User: A methionine in a loop, just ahead of a proline, marks the binding site on this VOC family protein from Phenylobacterium sp.

The target sequence is MTPYLTVAGVMTAIDWYAQAFGAVPGRILQMPDGVVAFAEMRIGDAFVMLCDESPAFQNQGPLAMGGSPVSIHLNVDDVDTVFAHAVSLGATAKQAPEDQFFGDRSGALADPFGYTWTLVTQVEALSEEELQKRWLAIRDDMGG

The starting minibinder is PNYKYMSLDEAIEYFLDNPDDFDDYVDYFHENAEKHSPEDDEMHFQLIKQYMPLYLARERAKQ

Backbone model:
Amino acid sequence: MTPYLTVAGVMTAIDWYAQAFGAVPGRILQMPDGVVAFAEMRIGDAFVMLCDESPAFQNQGPLAMGGSPVSIHLNVDDVDTVFAHAVSLGATAKQAPEDQFFGDRSGALADPFGYTWTLVTQVEALSEEELQKRWLAIRDDMGG
Amino acid sequence: PNYKYMSLDEAIEYFLDNPDDFDDYVDYFHENAEKHSPEDDEMHFQLIKQYMPLYLARERAKQ
């Protein structure tokens, strides 16, 4: 499954994702006037597709729509480093990196183009039994 | 082929069966950019946007 992002300025976006997340640009196809109809980049082992916002082609991104209901989860080697770097490049912190009961350390941010990313580093490998035990312990504390 | 008489879906199906023709089509469209109506531009934009993911998915399935 490959996300297909509509952004205000694909070439600027690819450069930002290259700096923030190590994206590698792939094929780019433009209209004669330079509007990008299709682009691809690779982040780790995943592909992400992009196209330009264009009112003429009824193509809107999250900035034009007032937000995105989708969060893209990205596994990174060190969420603290990647998160801080992305914020220094202009991302807006939504949730600072923290350890989750299910063995991940994660943080959430909005990129300058209006998409939400959850950056994740696995810090514990938990069995389903261990996860269930932790969940039940949390539930009991809340209930009681 | 004359894409003026094809629907978007018909054009996508044609290029999936004839992928070498797609690059020629893009070059031709760009070489003749001043002759296109807004409707031609919209068709070209949507064709690129919708065809490329299908083409790449097909190519990757061969690996």

How do they meet?

Expert: The binder's second helix meets the target loop carrying Met31 and Pro32. Its third helix lies across largely hydrophobic strand residues, including the target's Tyr4, Leu29, Ala37 and Phe38. All structures and outcomes here are predictions, with no measured affinities behind them. Each variant is compared with the baseline, the best design so far.

User: How do Ile48→Met and Leu56→Phe in the binder change affinity?

Expert: They probably lower it sharply. On the third helix, Met48 keeps the target's Leu29 and Ala37 and adds Met31. Phe56 keeps the target's Phe38 and reaches Glu40, whose charge may suit a greasy ring poorly. The mostly added contacts don't explain so large a drop.

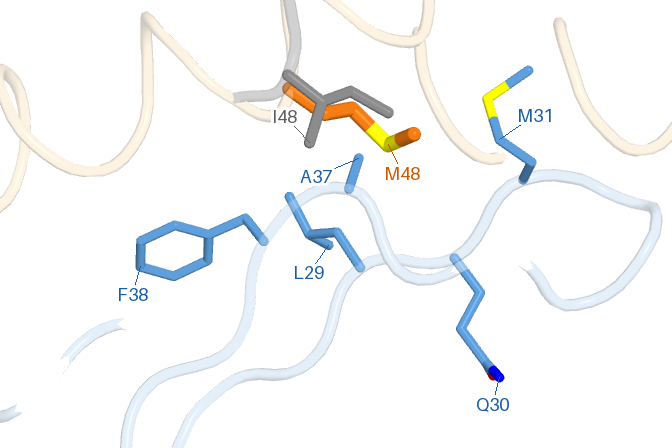
Ile48→Met near target Leu29, Met31 and Ala37, with the old side chain gray, the new one orange and target residues blue. In every panel, a dashed line is a polar contact in that particular model; the text goes by what most predictions agree on, which may be fewer bonds.

User: Is a variant with His30→Leu, Glu42→Ala, Ile48→Val and Met52→Phe stronger or weaker?

Expert: Weaker, by prediction. Leucine cannot make the second-helix His30's hydrogen bond to the target's Gln30 backbone, and it also loses Met31. The other three keep their partners, so that lost bond is a plausible cause, though it isn't isolated.

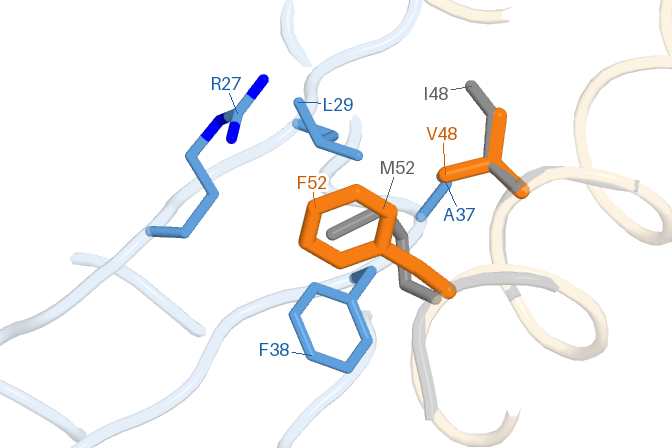
Met52→Phe and Ile48→Val near target Arg27, Leu29, Ala37 and Phe38.

User: Should I worry about Phe45→Tyr with Leu56→Tyr?

Expert: Yes, binding is predicted to worsen greatly, and no reliable bound arrangement emerges. The baseline's Phe45 nestles among the target's Met31, Val35, Ala37 and Phe57, while Leu56 rests against Phe38. Hydroxyl groups may be costly to bury in such oily surroundings.

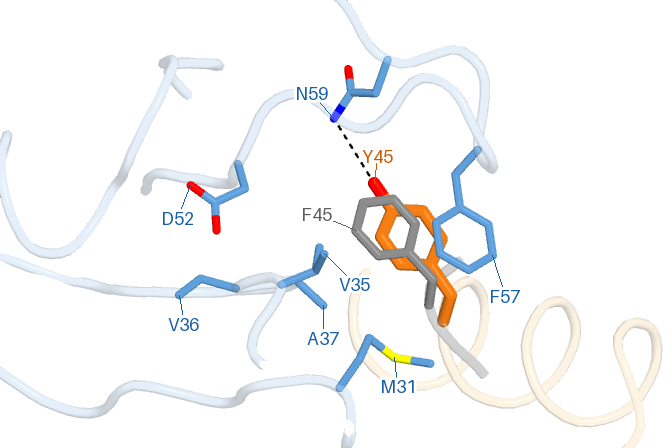
Phe45→Tyr near target Met31, Val35, Ala37 and Phe57.

User: Any benefit from His44→Leu and Lys49→His?

Expert: Yes, a predicted benefit, and this becomes the baseline. Both sit on the third helix. Leu44 keeps the contact with the target's Met31, now with a fully nonpolar side chain. His49 retains lysine's backbone hydrogen bond to the target's Tyr4 and its contact with Cys51, adding further hydrogen bonding to Tyr4 and a contact with Phe57. Either could be responsible.

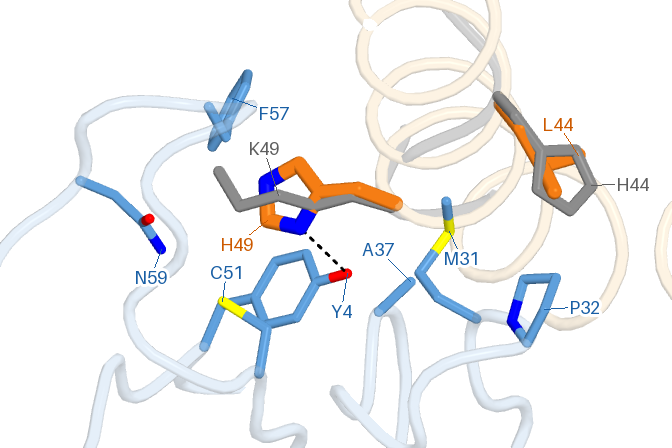
Lys49→His and His44→Leu near target Tyr4, Met31, Cys51 and Phe57.

User: What happens with Phe29→Met, Ile48→Tyr, Met52→Arg and Leu56→Ile?

Expert: Binding likely falls steeply, with no dependable placement on the target. The baseline's Ile48, Met52 and Leu56 form a nonpolar stripe over the target's Leu29, Ala37 and Phe38. A bulky tyrosine and a charged arginine could both disrupt it.

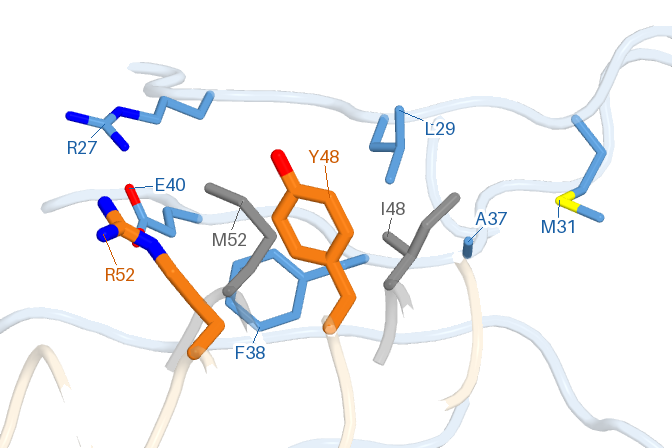
Met52→Arg and Ile48→Tyr near target Arg27, Leu29, Ala37 and Phe38.

User: Is a variant with Tyr28→Glu, His30→Gln, Lys35→Asp and Lys62→Arg worth pursuing?

Expert: No, it is expected to bind worse. Only position 30 touches the target steadily. Glutamine preserves the bond to the target's Gln30 backbone but loses Met31, so histidine may offer more than hydrogen bonding. The other substitutions could also act through charge or folding.

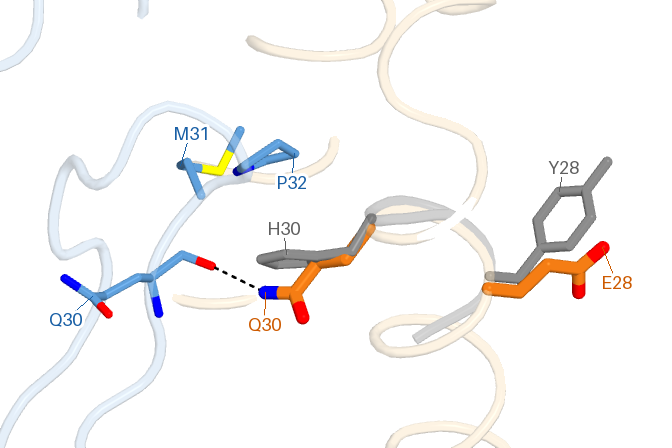
His30→Gln and Tyr28→Glu, with target Gln30, Met31 and Pro32.

User: How do Phe22→Asp, Glu42→Asp, Phe45→Leu and Leu56→Tyr affect affinity?

Expert: They probably reduce it greatly, and the docking becomes uncertain. Asp22 puts a charge where phenylalanine meets the target's Leu29, and Leu45 offers less surface to the patch around Met31 and Phe57. Tyr56 also recurs, so the cause is unresolved.

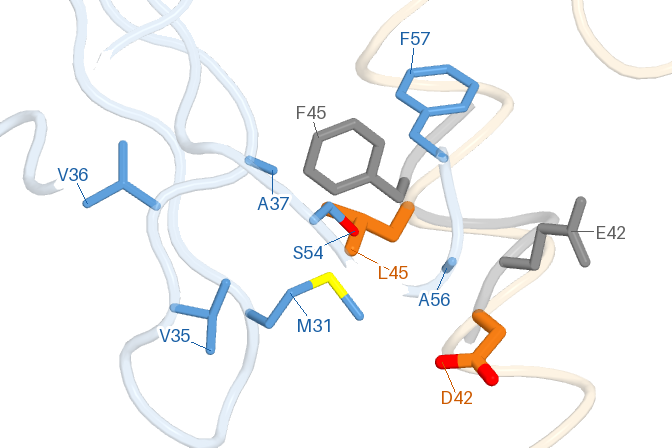
Phe45→Leu and Glu42→Asp near target Met31, Ala37, Ala56 and Phe57.

User: Stronger or weaker with Ile48→Pro, Tyr55→Phe, Leu56→Phe and Arg60→Lys?

Expert: Much weaker in the predictions, with no trustworthy complex. Proline lacks the backbone hydrogen a helix needs and may kink the third helix over the target's Leu29 and Ala37. Arg60's salt bridge to the target's Glu40 and its contact with Phe47 are also at stake.

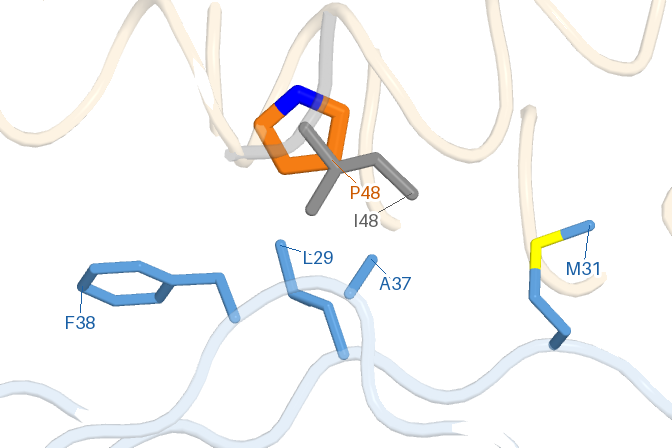
Ile48→Pro near target Leu29, Ala37 and Phe38.

User: Could Phe29→Met with Ile48→Val wreck binding?

Expert: No, they seem to leave it about the same, so the baseline stands. Val48 still reaches the target's Leu29 and Ala37, suggesting a smaller branched side chain suffices. Met29, on the second helix, only grazes the target's Pro32, which the binder's Leu44 now touches.

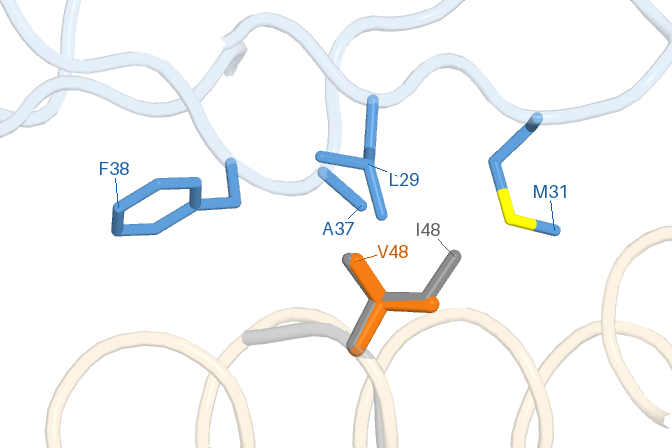
Ile48→Val near target Leu29, Met31 and Ala37.

User: Anything gained from Ala33→Tyr, Glu39→Asp, Asp40→Glu and Phe45→Tyr?

Expert: No, the set is a predicted liability. Tyr45 hydrogen-bonds to the target's Asn59 but gives up Val35 and Ser54, perhaps shifting to accommodate its hydroxyl. Tyr33 keeps alanine's contact with the target's Pro32, while the binder's Phe29 loses it. Neither acidic position makes steady contact.

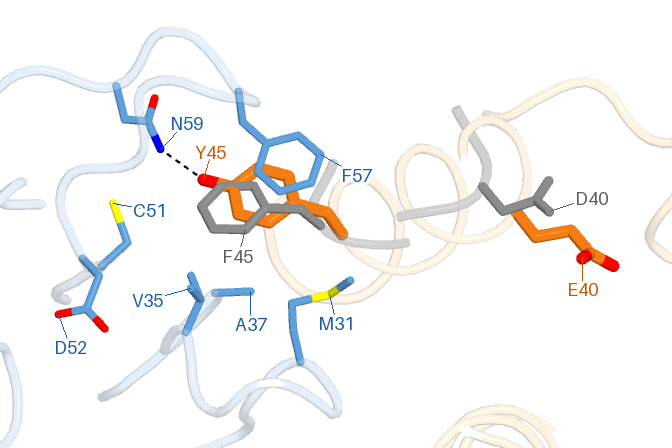
Phe45→Tyr and Asp40→Glu, with target Met31, Val35, Phe57 and Asn59.

User: What do Asp41→Tyr and Leu54→Lys do to binding?

Expert: It likely goes up, and both enter the baseline. Asp41, early in the third helix, only brushes the target's Met31 and Ala56, whereas tyrosine settles against Met31 and Pro32. A ring plausibly covers that loop better than a small acid. Position 54 has no steady target contact either way, but a contribution can't be excluded.

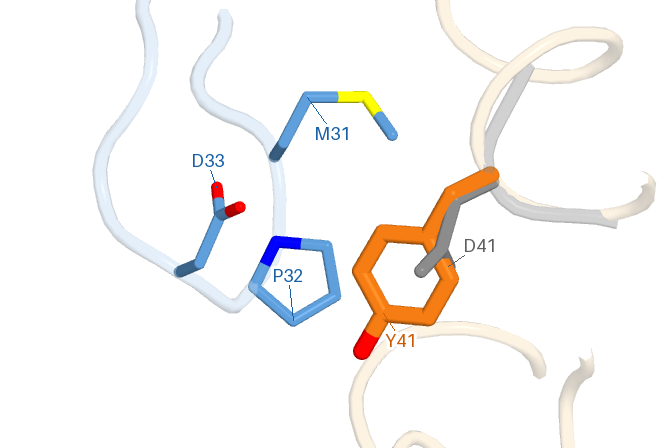
Asp41→Tyr near target Met31, Pro32 and Asp33.

User: Are Tyr41→Phe and Leu44→Tyr worth pursuing?

Expert: No, modelled binding is worse. Phe41 keeps the target's Met31 and Pro32, and Tyr44 adds Pro32 to its Met31 contact, so the contacts don't account for it. Crowding or the missing hydroxyl at 41 might.

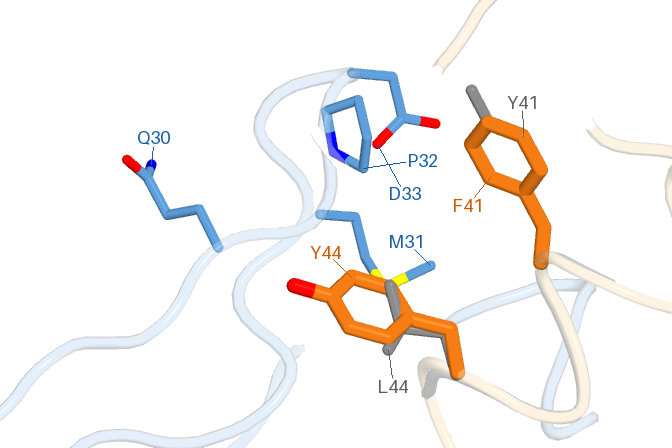
Tyr41→Phe and Leu44→Tyr near target Met31, Pro32 and Asp33.

User: How does affinity respond to Met52→Phe with Pro53→Phe?

Expert: It probably drops a long way, leaving no convincing binding mode. The binder's compact Pro53 fits against the target's Tyr4, Phe38 and Met49, and a large ring may not. Phe52 can dock in the earlier variant, which casts more suspicion on Phe53.

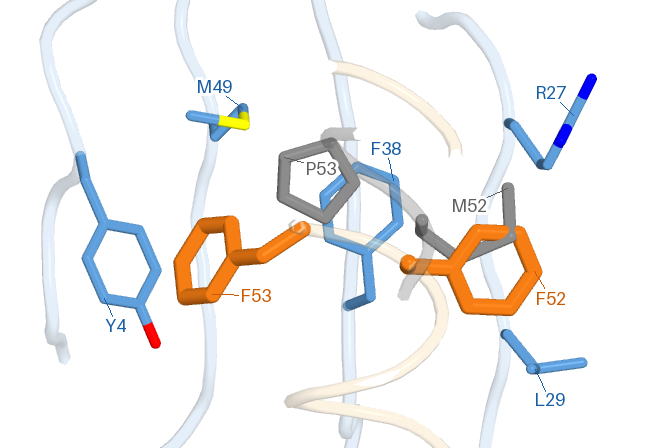
Met52→Phe and Pro53→Phe near target Tyr4, Leu29, Phe38 and Met49.

User: Is the Phe29→Trp, Tyr55→Phe variant stronger or weaker?

Expert: Neither; it is predicted to bind about equally, and isn't kept. Trp29 only skims the target's Pro32, and position 55 stays at the fringe of Arg27. The binder's Tyr41 trades Pro32 for a hydrogen bond to the target's Asp33, and its His30 loses Met31, with no net effect.

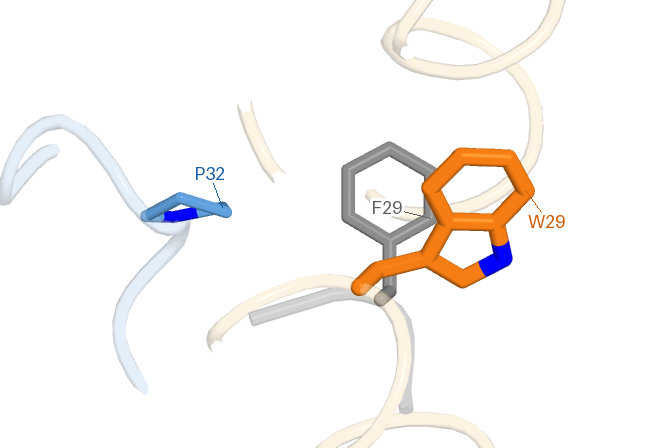
Phe29→Trp beside target Pro32.

User: Are Phe45→Ile and Met52→Ile cause for concern?

Expert: Yes, predicted binding is far worse, and the binder's position becomes unreliable. Isoleucine is hydrophobic too, but it branches close to the backbone. It may match neither Phe45's broad coverage around the target's Met31 and Phe57 nor Met52's flexible reach to Leu29 and Phe38.

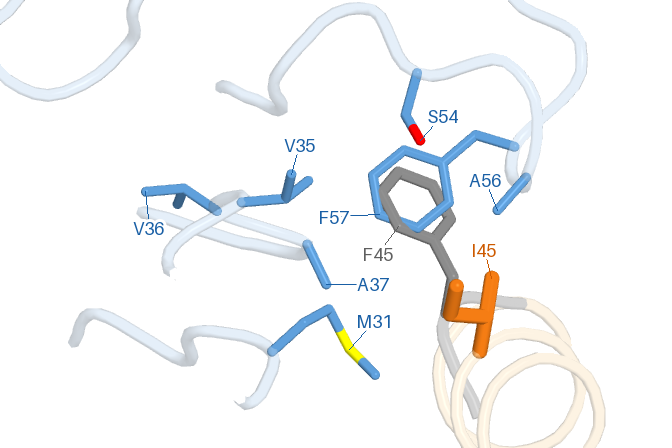
Phe45→Ile near target Met31, Val35, Ala37 and Phe57.

User: Any benefit from Ala11→Leu, Asp24→Ala, His36→Lys and Glu42→Ala?

Expert: Yes, a computed benefit, and all four join the baseline. None of the new residues touches the target steadily, and position 42 loses the target's Ala56. The binder's Tyr41 again swaps Pro32 for a bond to Asp33, but that brings no gain in the Trp29 variant. Steadier helices or reduced negative charge might explain what the contacts don't.

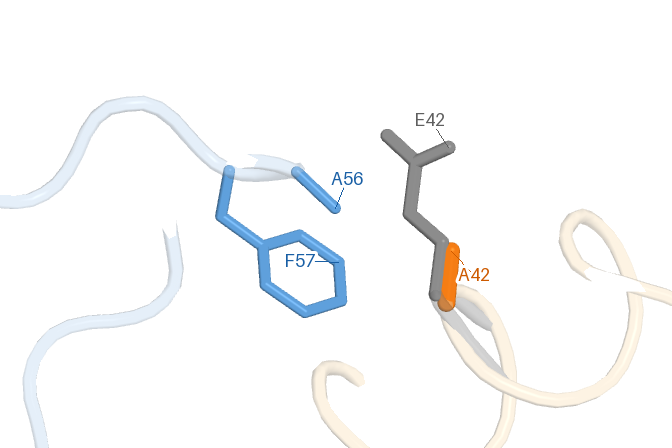
Glu42→Ala near target Ala56 and Phe57.

User: What happens with Glu13→Asp and Phe29→Tyr?

Expert: Binding likely stays put, as does the baseline. Tyr29 meets the target's Pro32 just as phenylalanine does, and position 13, on the first helix, remains outside the interface.

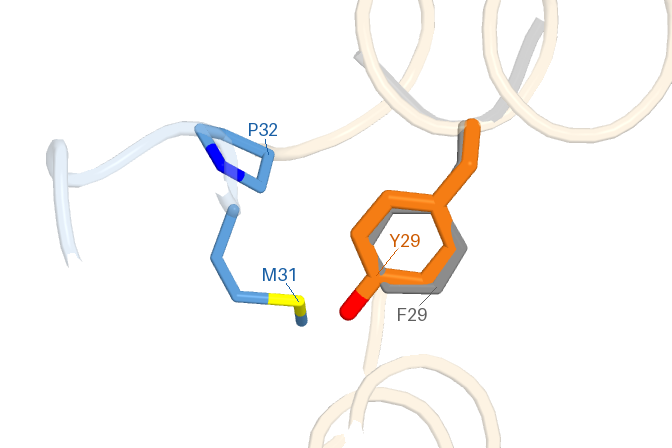
Phe29→Tyr near target Met31 and Pro32.

User: Is Phe29→Tyr with Met43→Leu worth pursuing?

Expert: Not for binding, which is predicted to be essentially unchanged. Tyr29 again rests against the target's Pro32, apparently with room for its hydroxyl. Position 43 has no steady target partner with either side chain.

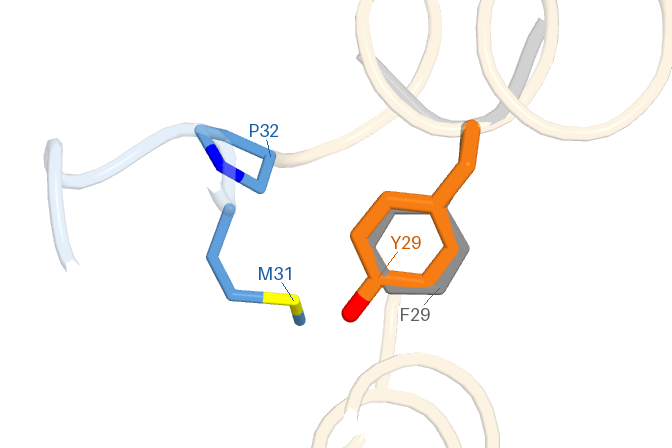
Phe29→Tyr beside the target loop residues Met31 and Pro32.

User: Which design is best overall?

Expert: The baseline carrying Ala11→Leu, Asp24→Ala, His36→Lys, Asp41→Tyr, Glu42→Ala, His44→Leu, Lys49→His and Leu54→Lys. It is predicted to bind far better than the start, with a confidently modelled interface.

Its sequence is PNYKYMSLDELIEYFLDNPDDFDAYVDYFHENAEKKSPEDYAMLFQLIHQYMPKYLARERAKQ

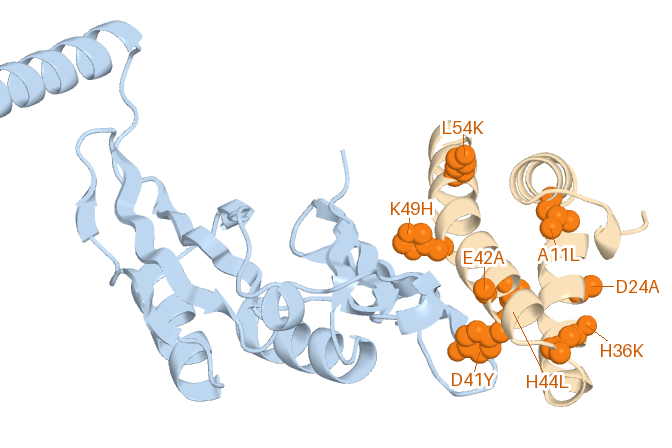
The final complex, with the target pale blue, the binder pale orange and side chains that differ from the start as orange spheres.

User: What does this target want from a binder?

Expert: The predictions favor a closely fitted, hydrophobic third helix. The binder's Phe45 covers the target's Met31, Val35, Ala37, Ser54 and Phe57. Isoleucine or valine at 48, flexible Met52, compact Pro53 and Leu56 cover the strands around the target's Leu29, Ala37 and Phe38. Binder Tyr41 and Leu44 enclose the target's Met31.

Polar contacts border this core: binder His30 to the target's Gln30 backbone, Tyr41 to Asp33, His49 to Tyr4, and Arg60 to Glu40. Binder position 29 is forgiving, accepting methionine, tyrosine or tryptophan.

The predictions argue against replacing the binder's His30, Phe45, Met52 or Leu56, and against extra bulk, charge or a new proline in the core. These substitutions all come in combinations, so their individual costs remain inferences.